# Nanobody variants against a carp CARD domain-containing protein

The target was a CARD domain-containing protein from Cyprinus carpio.

Target sequence: MASTQQSAQEFLGNGHNLLTGSHLNCDPVIEALNQCKFFKTEDLNSIESADITQDKIKIILDLVISKGEEACYKFLKILDKKR

Starting nanobody, numbered sequentially along the chain: QVQLVESGGGLVQAGGSLRLSCVVSGSISGFFILGWYRQAPGKQRELVAAIFENGYEAYVDSVKGRFTISKDNAKKTVYLQMNSLKPEDTADYFCNLFYFDSHSSNVWGQGTQVTVSS

Folding the sequences together gives this model.
Amino acid sequence: MASTQQSAQEFLGNGHNLLTGSHLNCDPVIEALNQCKFFKTEDLNSIESADITQDKIKIILDLVISKGEEACYKFLKILDKKR
Amino acid sequence: QVQLVESGGGLVQAGGSLRLSCVVSGSISGFFILGWYRQAPGKQRELVAAIFENGYEAYVDSVKGRFTISKDNAKKTVYLQMNSLKPEDTADYFCNLFYFDSHSSNVWGQGTQVTVSS
């Protein structure tokens, strides 16, 4: 009943397997996150190294979680807007 | 402020179906995600399905093709249709609302028990 504090980072940790198993279209998500300046060149190279979409999603989630709360929040907002 | 109330749990044979309901009361401002978690005895609570405001649905692999999350905005209700139930689906099922107001917040229901007999 009462609200509890949960960060966007914690939510993504809880949903990591759920999102990794999805057929999320990664391209618009990568573009939107890159426009927010969260990705460096080496981050983009890591994502591009993946052969299949599920591995790409896993790399994106790990990177976003590692970059902290603001990145996690933006990722969730992008998913809600982009589909 | 915001409250979640689950219903629809019960005892069902393997292969059967149940539909869980979660009624959201109160006002939500900002962006939110509705979800269903489950917790079997002695295990950690796990997120099994989520639905975003824009209708994007995501599921863990173990329930894909069997469970469907949906919402009815007019009734302020989220559903979990569970088909082809297995004994390993036995758990307390919790409705969850994760939302952003001035701070990120997490609201939980009281839970509804689902027991799947072999």

Every structure and outcome here reflects a prediction model's view of the interface, not a laboratory measurement.

## F52->T, A58->I, N106->A

This variant was predicted to bind more weakly than the starting design, which remained the lead. In that design, CDR2's F52 rested on target L76, L79 and D80, and its A58 met target L18. N106 in CDR3 hydrogen-bonded to target Q6 and, through the backbone, to T4. The variant could not be placed reliably. Losing an aromatic ring and a polar side chain together may have been costly, but neither was tested alone.

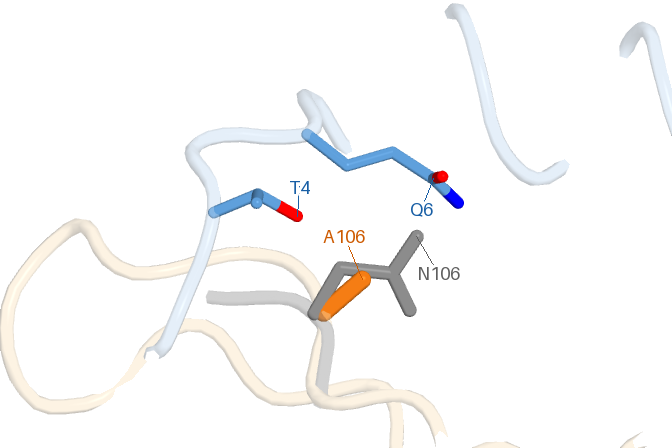
N106->A near target T4 and Q6, with the variant laid onto the earlier pose (old side chain gray, new orange, target residues blue). These views use one predicted model apiece and draw its polar contacts as dashes; some don't hold up in repeat predictions, and the text doesn't count them.

## F31->V, Y99->L

With these mutations in place, the binder appeared to match the current lead in predicted binding, and they were not kept. F31 in CDR1 had covered target L76, K77 and D80, whereas valine reached only D80. Binder F100 gained contact with target K77, perhaps compensating. CDR3 position 99 made no consistent contact as either residue.

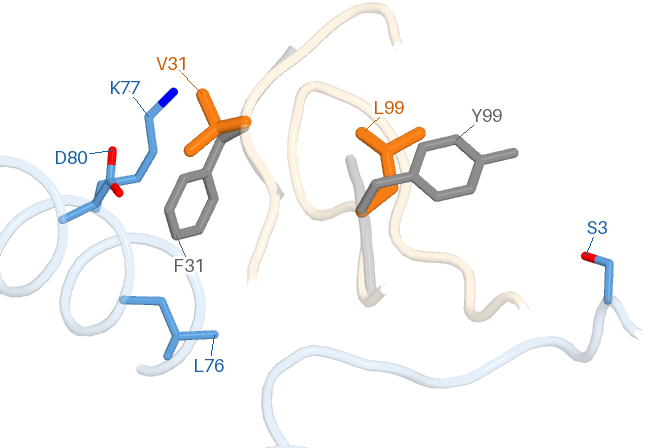
F31->V and Y99->L with target S3, L76, K77 and D80.

## I33->W, Y99->T

For this variant, predicted binding strength shrank relative to the current lead, which stood. I33 in CDR1 had sat against target F11, while binder Y99 had no stable partner. No dependable pose emerged. Tryptophan may have been too bulky beside F11, though an effect of threonine on CDR3 could not be excluded.

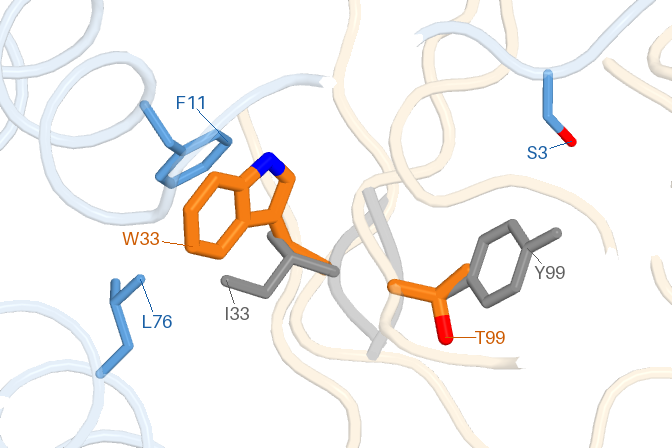
I33->W and Y99->T laid onto the earlier pose, with target S3, F11 and L76.

## F52->Y, Y56->V, F100->D

The variant was predicted to bind less tightly than the current lead and was dropped. Its pose was uncertain. Aspartate put a charge where binder F100 had met target A8, Y73 and L76, a largely nonpolar surface. Valine could not reproduce the hydrogen bond from binder Y56 to target S22, and tyrosine added a hydroxyl to the ring beside target L76 and L79. Any of these could have contributed.

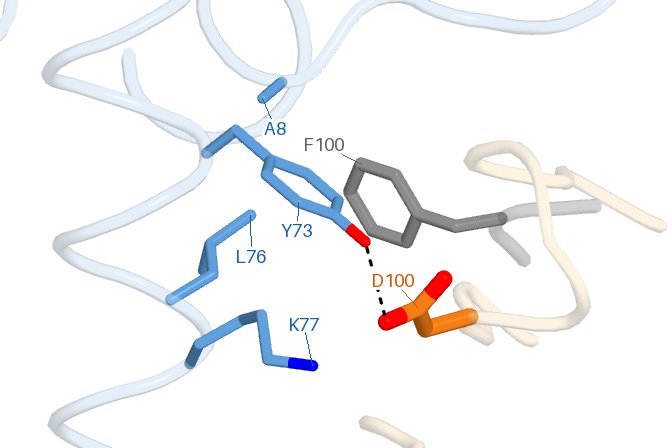
F100->D with target A8, Y73, L76 and K77.

## F31->L, N106->K

With this pair in place, the binder was modelled as roughly equal to the current lead, so the lead was unchanged. Leucine only grazed target D80, giving up F31's broader contact. Lysine lost N106's hydrogen bonds and lay against target Q5 instead. New framework contacts may have offset this: binder Y37 bonded to target Q6, and binder L47 reached target F11 and N14.

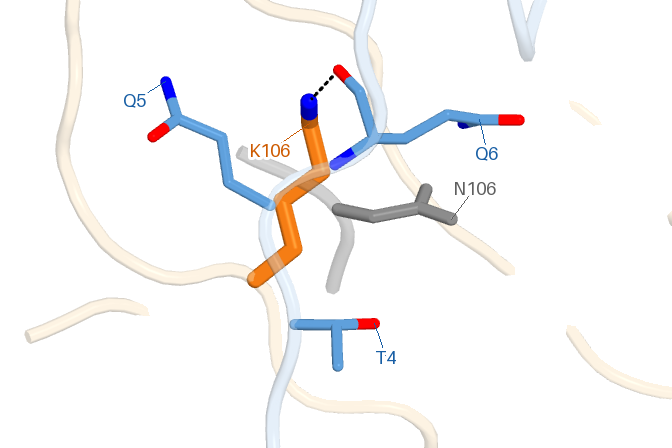
N106->K with target T4, Q5 and Q6.

## G55->N, F98->L

Here predicted binding strength grew, and the variant became the current lead. F98 in CDR3 had touched target Q6, S7, A8 and F11, and the smaller leucine kept S7 and F11. In CDR2, G55 had brushed target R83, while asparagine found no steady partner.

Elsewhere, binder I33 reached target L76, Y37 hydrogen-bonded to target N14, and N106 released target T4 and Q6. Trimming the ring may have let the surfaces settle differently, but the mutations were not separated.

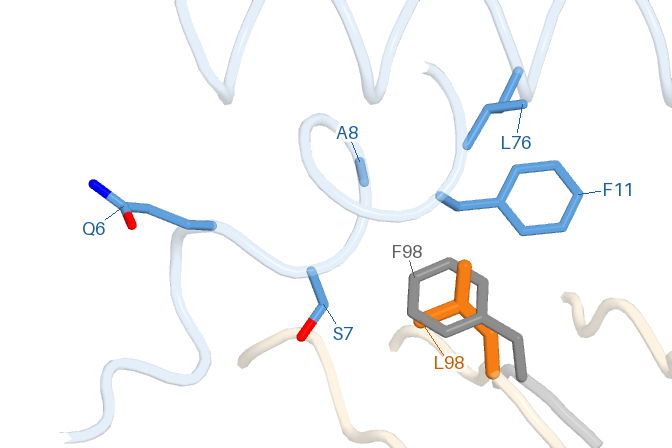
F98->L with target Q6, S7, A8, F11 and L76.

## F31->I, S104->V

This variant was predicted to bind far more weakly than the current lead and was discarded. In the lead, F31 spanned target Y73, L76, K77 and D80. S104 in CDR3 hydrogen-bonded to target S7, E69 and the T4 backbone. The variant had no trustworthy pose. Since other aliphatic residues had been tolerated at position 31, suspicion fell on valine, which lacks serine's hydroxyl.

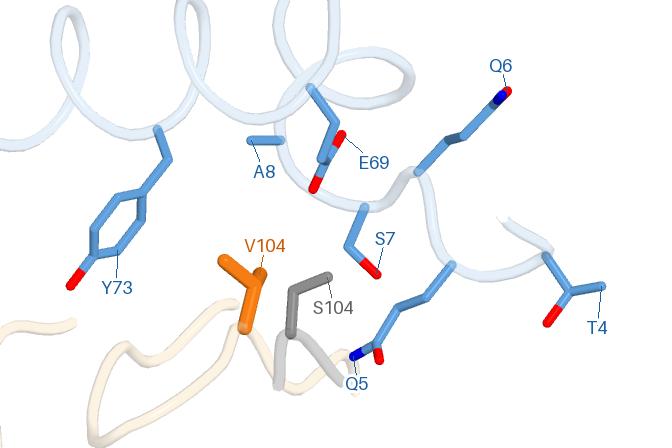
S104->V with target T4, Q5, Q6, S7, A8, E69 and Y73.

## F52->Y, N106->Y

With both tyrosines in place, the binder fell far below the current lead in predicted binding, and neither was kept. Binder F52 had contacted target L76, L79 and D80, and binder N106 had hydrogen-bonded to target S7. As with the earlier F52->Y variant, the model could not settle on a pose, suggesting that a hydroxyl fitted poorly beside the target's leucines.

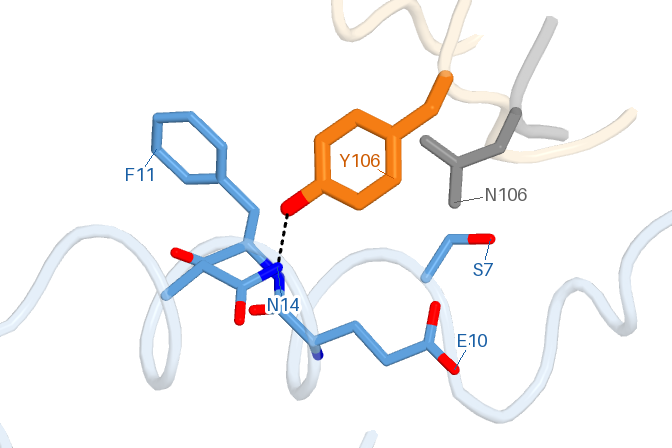
N106->Y with target S7, E10, F11 and N14.

## F52->I, Y59->L, N106->Y

Predicted binding strength held about level, and the current lead stayed. Isoleucine retained only target L79, and neighboring binder residues E53 and N54 lost hydrogen bonds around target L79 and D80. CDR2 position 59 skimmed target L18 both before and after. Y106 traded the bond to target S7 for contact with E10. That tolerance pointed to F52->Y as the likelier problem in the preceding variant.

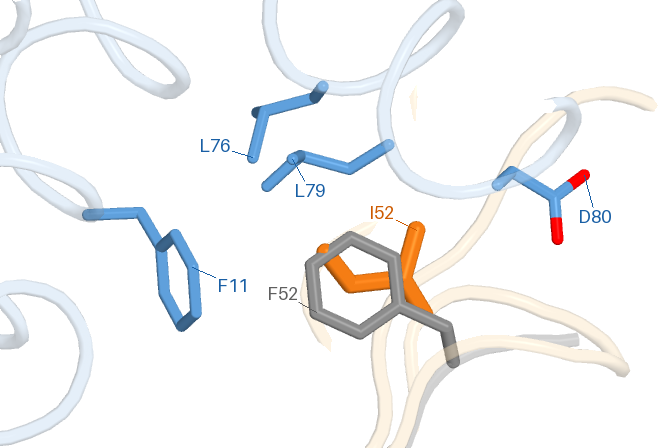
F52->I with target F11, L76, L79 and D80.

## A58->M, D101->S, S102->P

The variant was predicted to bind more tightly than the current lead and replaced it. Binder A58 had reached only target L18, but methionine extended across F11, G15, L18 and L19. Its long, flexible side chain plausibly filled nonpolar space that alanine left open. CDR3 positions 101 and 102 had no consistent contacts before or after, although their changes in charge and loop stiffness could also have helped.

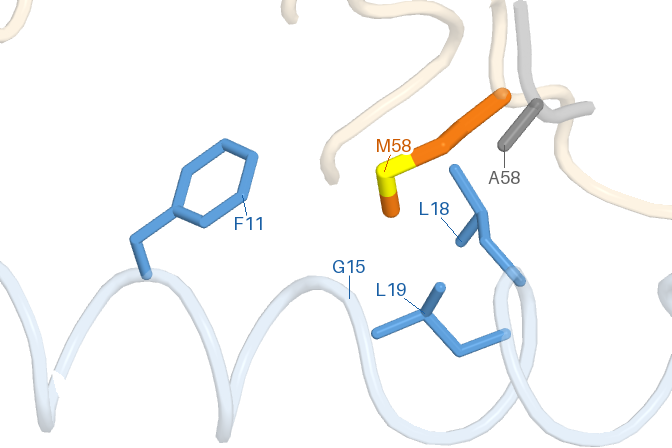
A58->M with target F11, G15, L18 and L19.

## M58->F, S104->I

With these mutations, the binder was expected to underperform the current lead by a wide margin, and they were set aside. No reliable pose was found. A rigid ring may not have fitted where binder M58 lay among target F11, G15, L18 and L19. Isoleucine also removed the hydroxyl from binder S104, which had bonded to target S7 and E69.

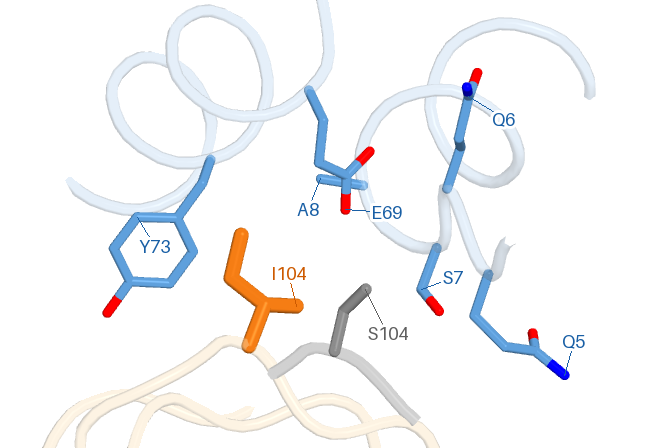
S104->I with target Q5, Q6, S7, A8, E69 and Y73.

## F31->L, M58->R, S104->Y

Predicted binding strength fell sharply, leaving the current lead in place. The variant's placement was unresolved. Arginine brought a charge to the nonpolar target patch under binder M58, and tyrosine put a large ring where binder S104 had met target S7 and E69. Both seemed likelier causes than F31->L, which had been tolerated earlier.

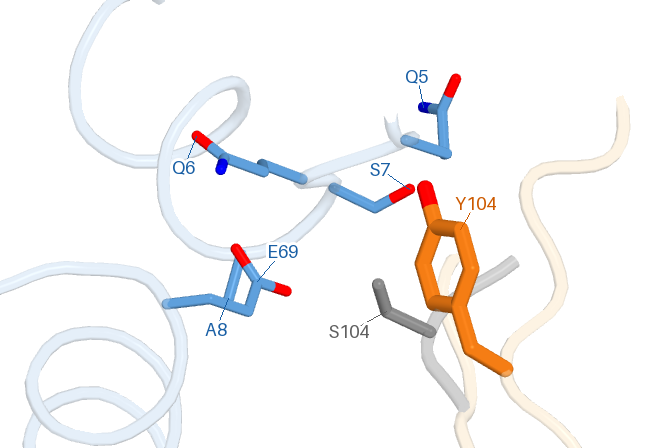
S104->Y laid onto the earlier pose, with target Q5, Q6, S7, A8 and E69.

## F52->K, F100->W, S104->N

This variant was predicted to bind much more weakly than the current lead and was not kept. It adopted a different pose. K52 left target L76, L79 and D80 and bonded to the backbone of target S22 and H23. W100 met target A8, F11 and L76, where F100 had met A8 and Y73. N104 held no stable contact, so a polar replacement did not preserve serine's bonds in this combination. Lysine's poor match to the target's leucines may have encouraged the shift.

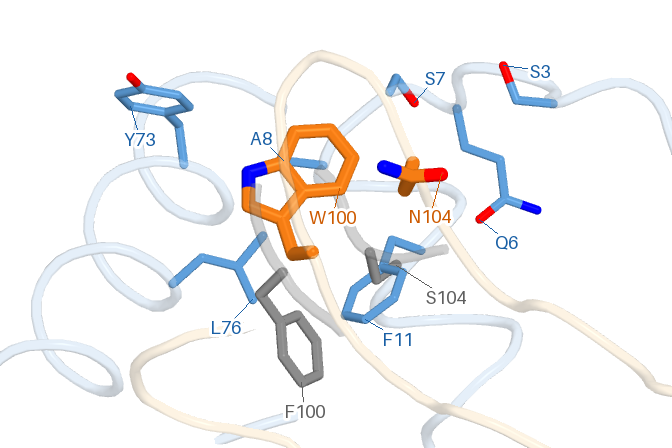
F100->W and S104->N with target S3, Q6, S7, A8, F11, Y73 and L76, the old binder laid onto the new pose.

## F31->L, I33->L, L98->I

With these three in place, the binder trailed the current lead badly in predicted binding, and the lead stood. The model gave no credible pose. Binder I33 had contacted target F11 and L76, and binder L98 had contacted target S7 and F11. Both swaps preserved size and hydrophobicity, so the fit around F11 may have depended on side-chain branching. The contacts did not establish a cause.

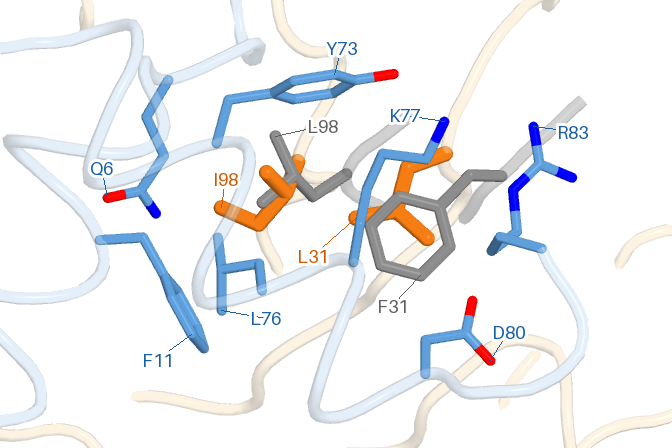
F31->L and L98->I with target Q6, F11, Y73, L76, K77, D80 and R83.

## F31->S, I33->V, Y56->F

For this variant, predicted binding strength rose substantially, and it became the current lead. S31 gave up the ring's broad contact but hydrogen-bonded to target K77. V33 kept target F11 and released L76. Binder F100 moved from target A8 and Y73 to L76, K77 and D80, perhaps using room freed by the smaller CDR1 residues.

Binder Y56 had by now contacted only target L19, while phenylalanine also reached S22 and L24. Removing the hydroxyl may have suited this leucine-lined site. No single mutation could be credited.

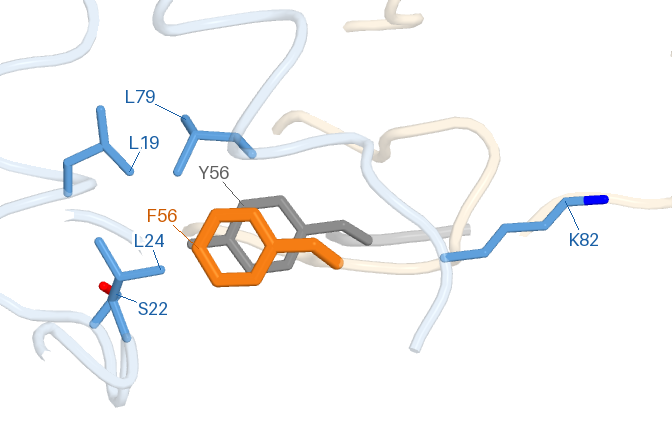
Y56->F with target L19, S22, L24, L79 and K82.

## N54->G, F100->L, H103->G

The variant was predicted to bind more weakly than the current lead and was dropped. N54 in CDR2 had hydrogen-bonded to the backbone of target L79, D80 and K81, whereas glycine kept only its own backbone bond to D80. L100 retained target L76 and K77 but lost D80. In CDR3, G103 merely brushed target Q5, to which histidine had bonded. Binder S31 also lost its bond to target K77. These losses probably added up.

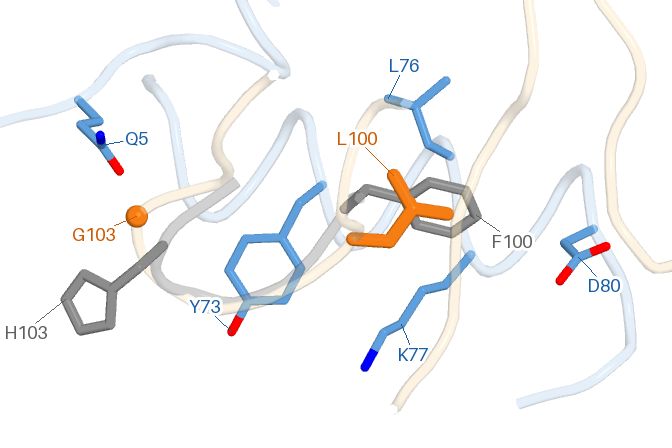
F100->L and H103->G with target Q5, Y73, L76, K77 and D80.

## What the predictions favor

The best design carried F31->S, I33->V, G55->N, Y56->F, A58->M, F98->L, D101->S and S102->P. It had a confidently modelled interface and was predicted to bind far better than the starting nanobody.

Final sequence: QVQLVESGGGLVQAGGSLRLSCVVSGSISGSFVLGWYRQAPGKQRELVAAIFENNFEMYVDSVKGRFTISKDNAKKTVYLQMNSLKPEDTADYFCNLLYFSPHSSNVWGQGTQVTVSS

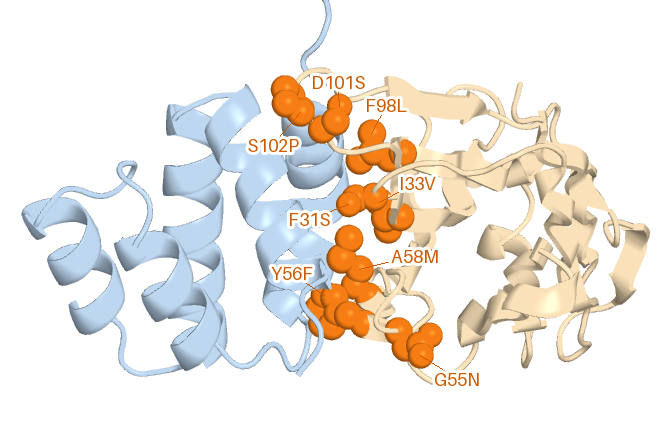
The whole final complex, with the target pale blue, the binder pale orange and side chains that differ from the start as orange spheres.

The predictions favored close nonpolar coverage of the target's helices. Binder V33, L47, A50, L98 and the flexible M58 gathered around target F11, with L47, M58 and V60 covering L18. Phenylalanines suited binder position 56 against target L19 and L24, and positions 52 and 100 around target L76 and D80.

Polar contacts completed the interface. The favored binder residues were a small serine at 31 for target K77, asparagine at 54 for the target backbone from L79 to K81, histidine at 103 for target Q5, and serine at 104 beside target S7. Binder position 106 was more forgiving, accepting lysine or tyrosine.

The predictions argued against charged residues at binder positions 52, 58 and 100, tyrosine at 52, and large rings at 33 or 58. Every variant that replaced S104 fared far worse, and even conservative swaps around target F11 looked risky. Because mutations always came in groups, these preferences remained inferences.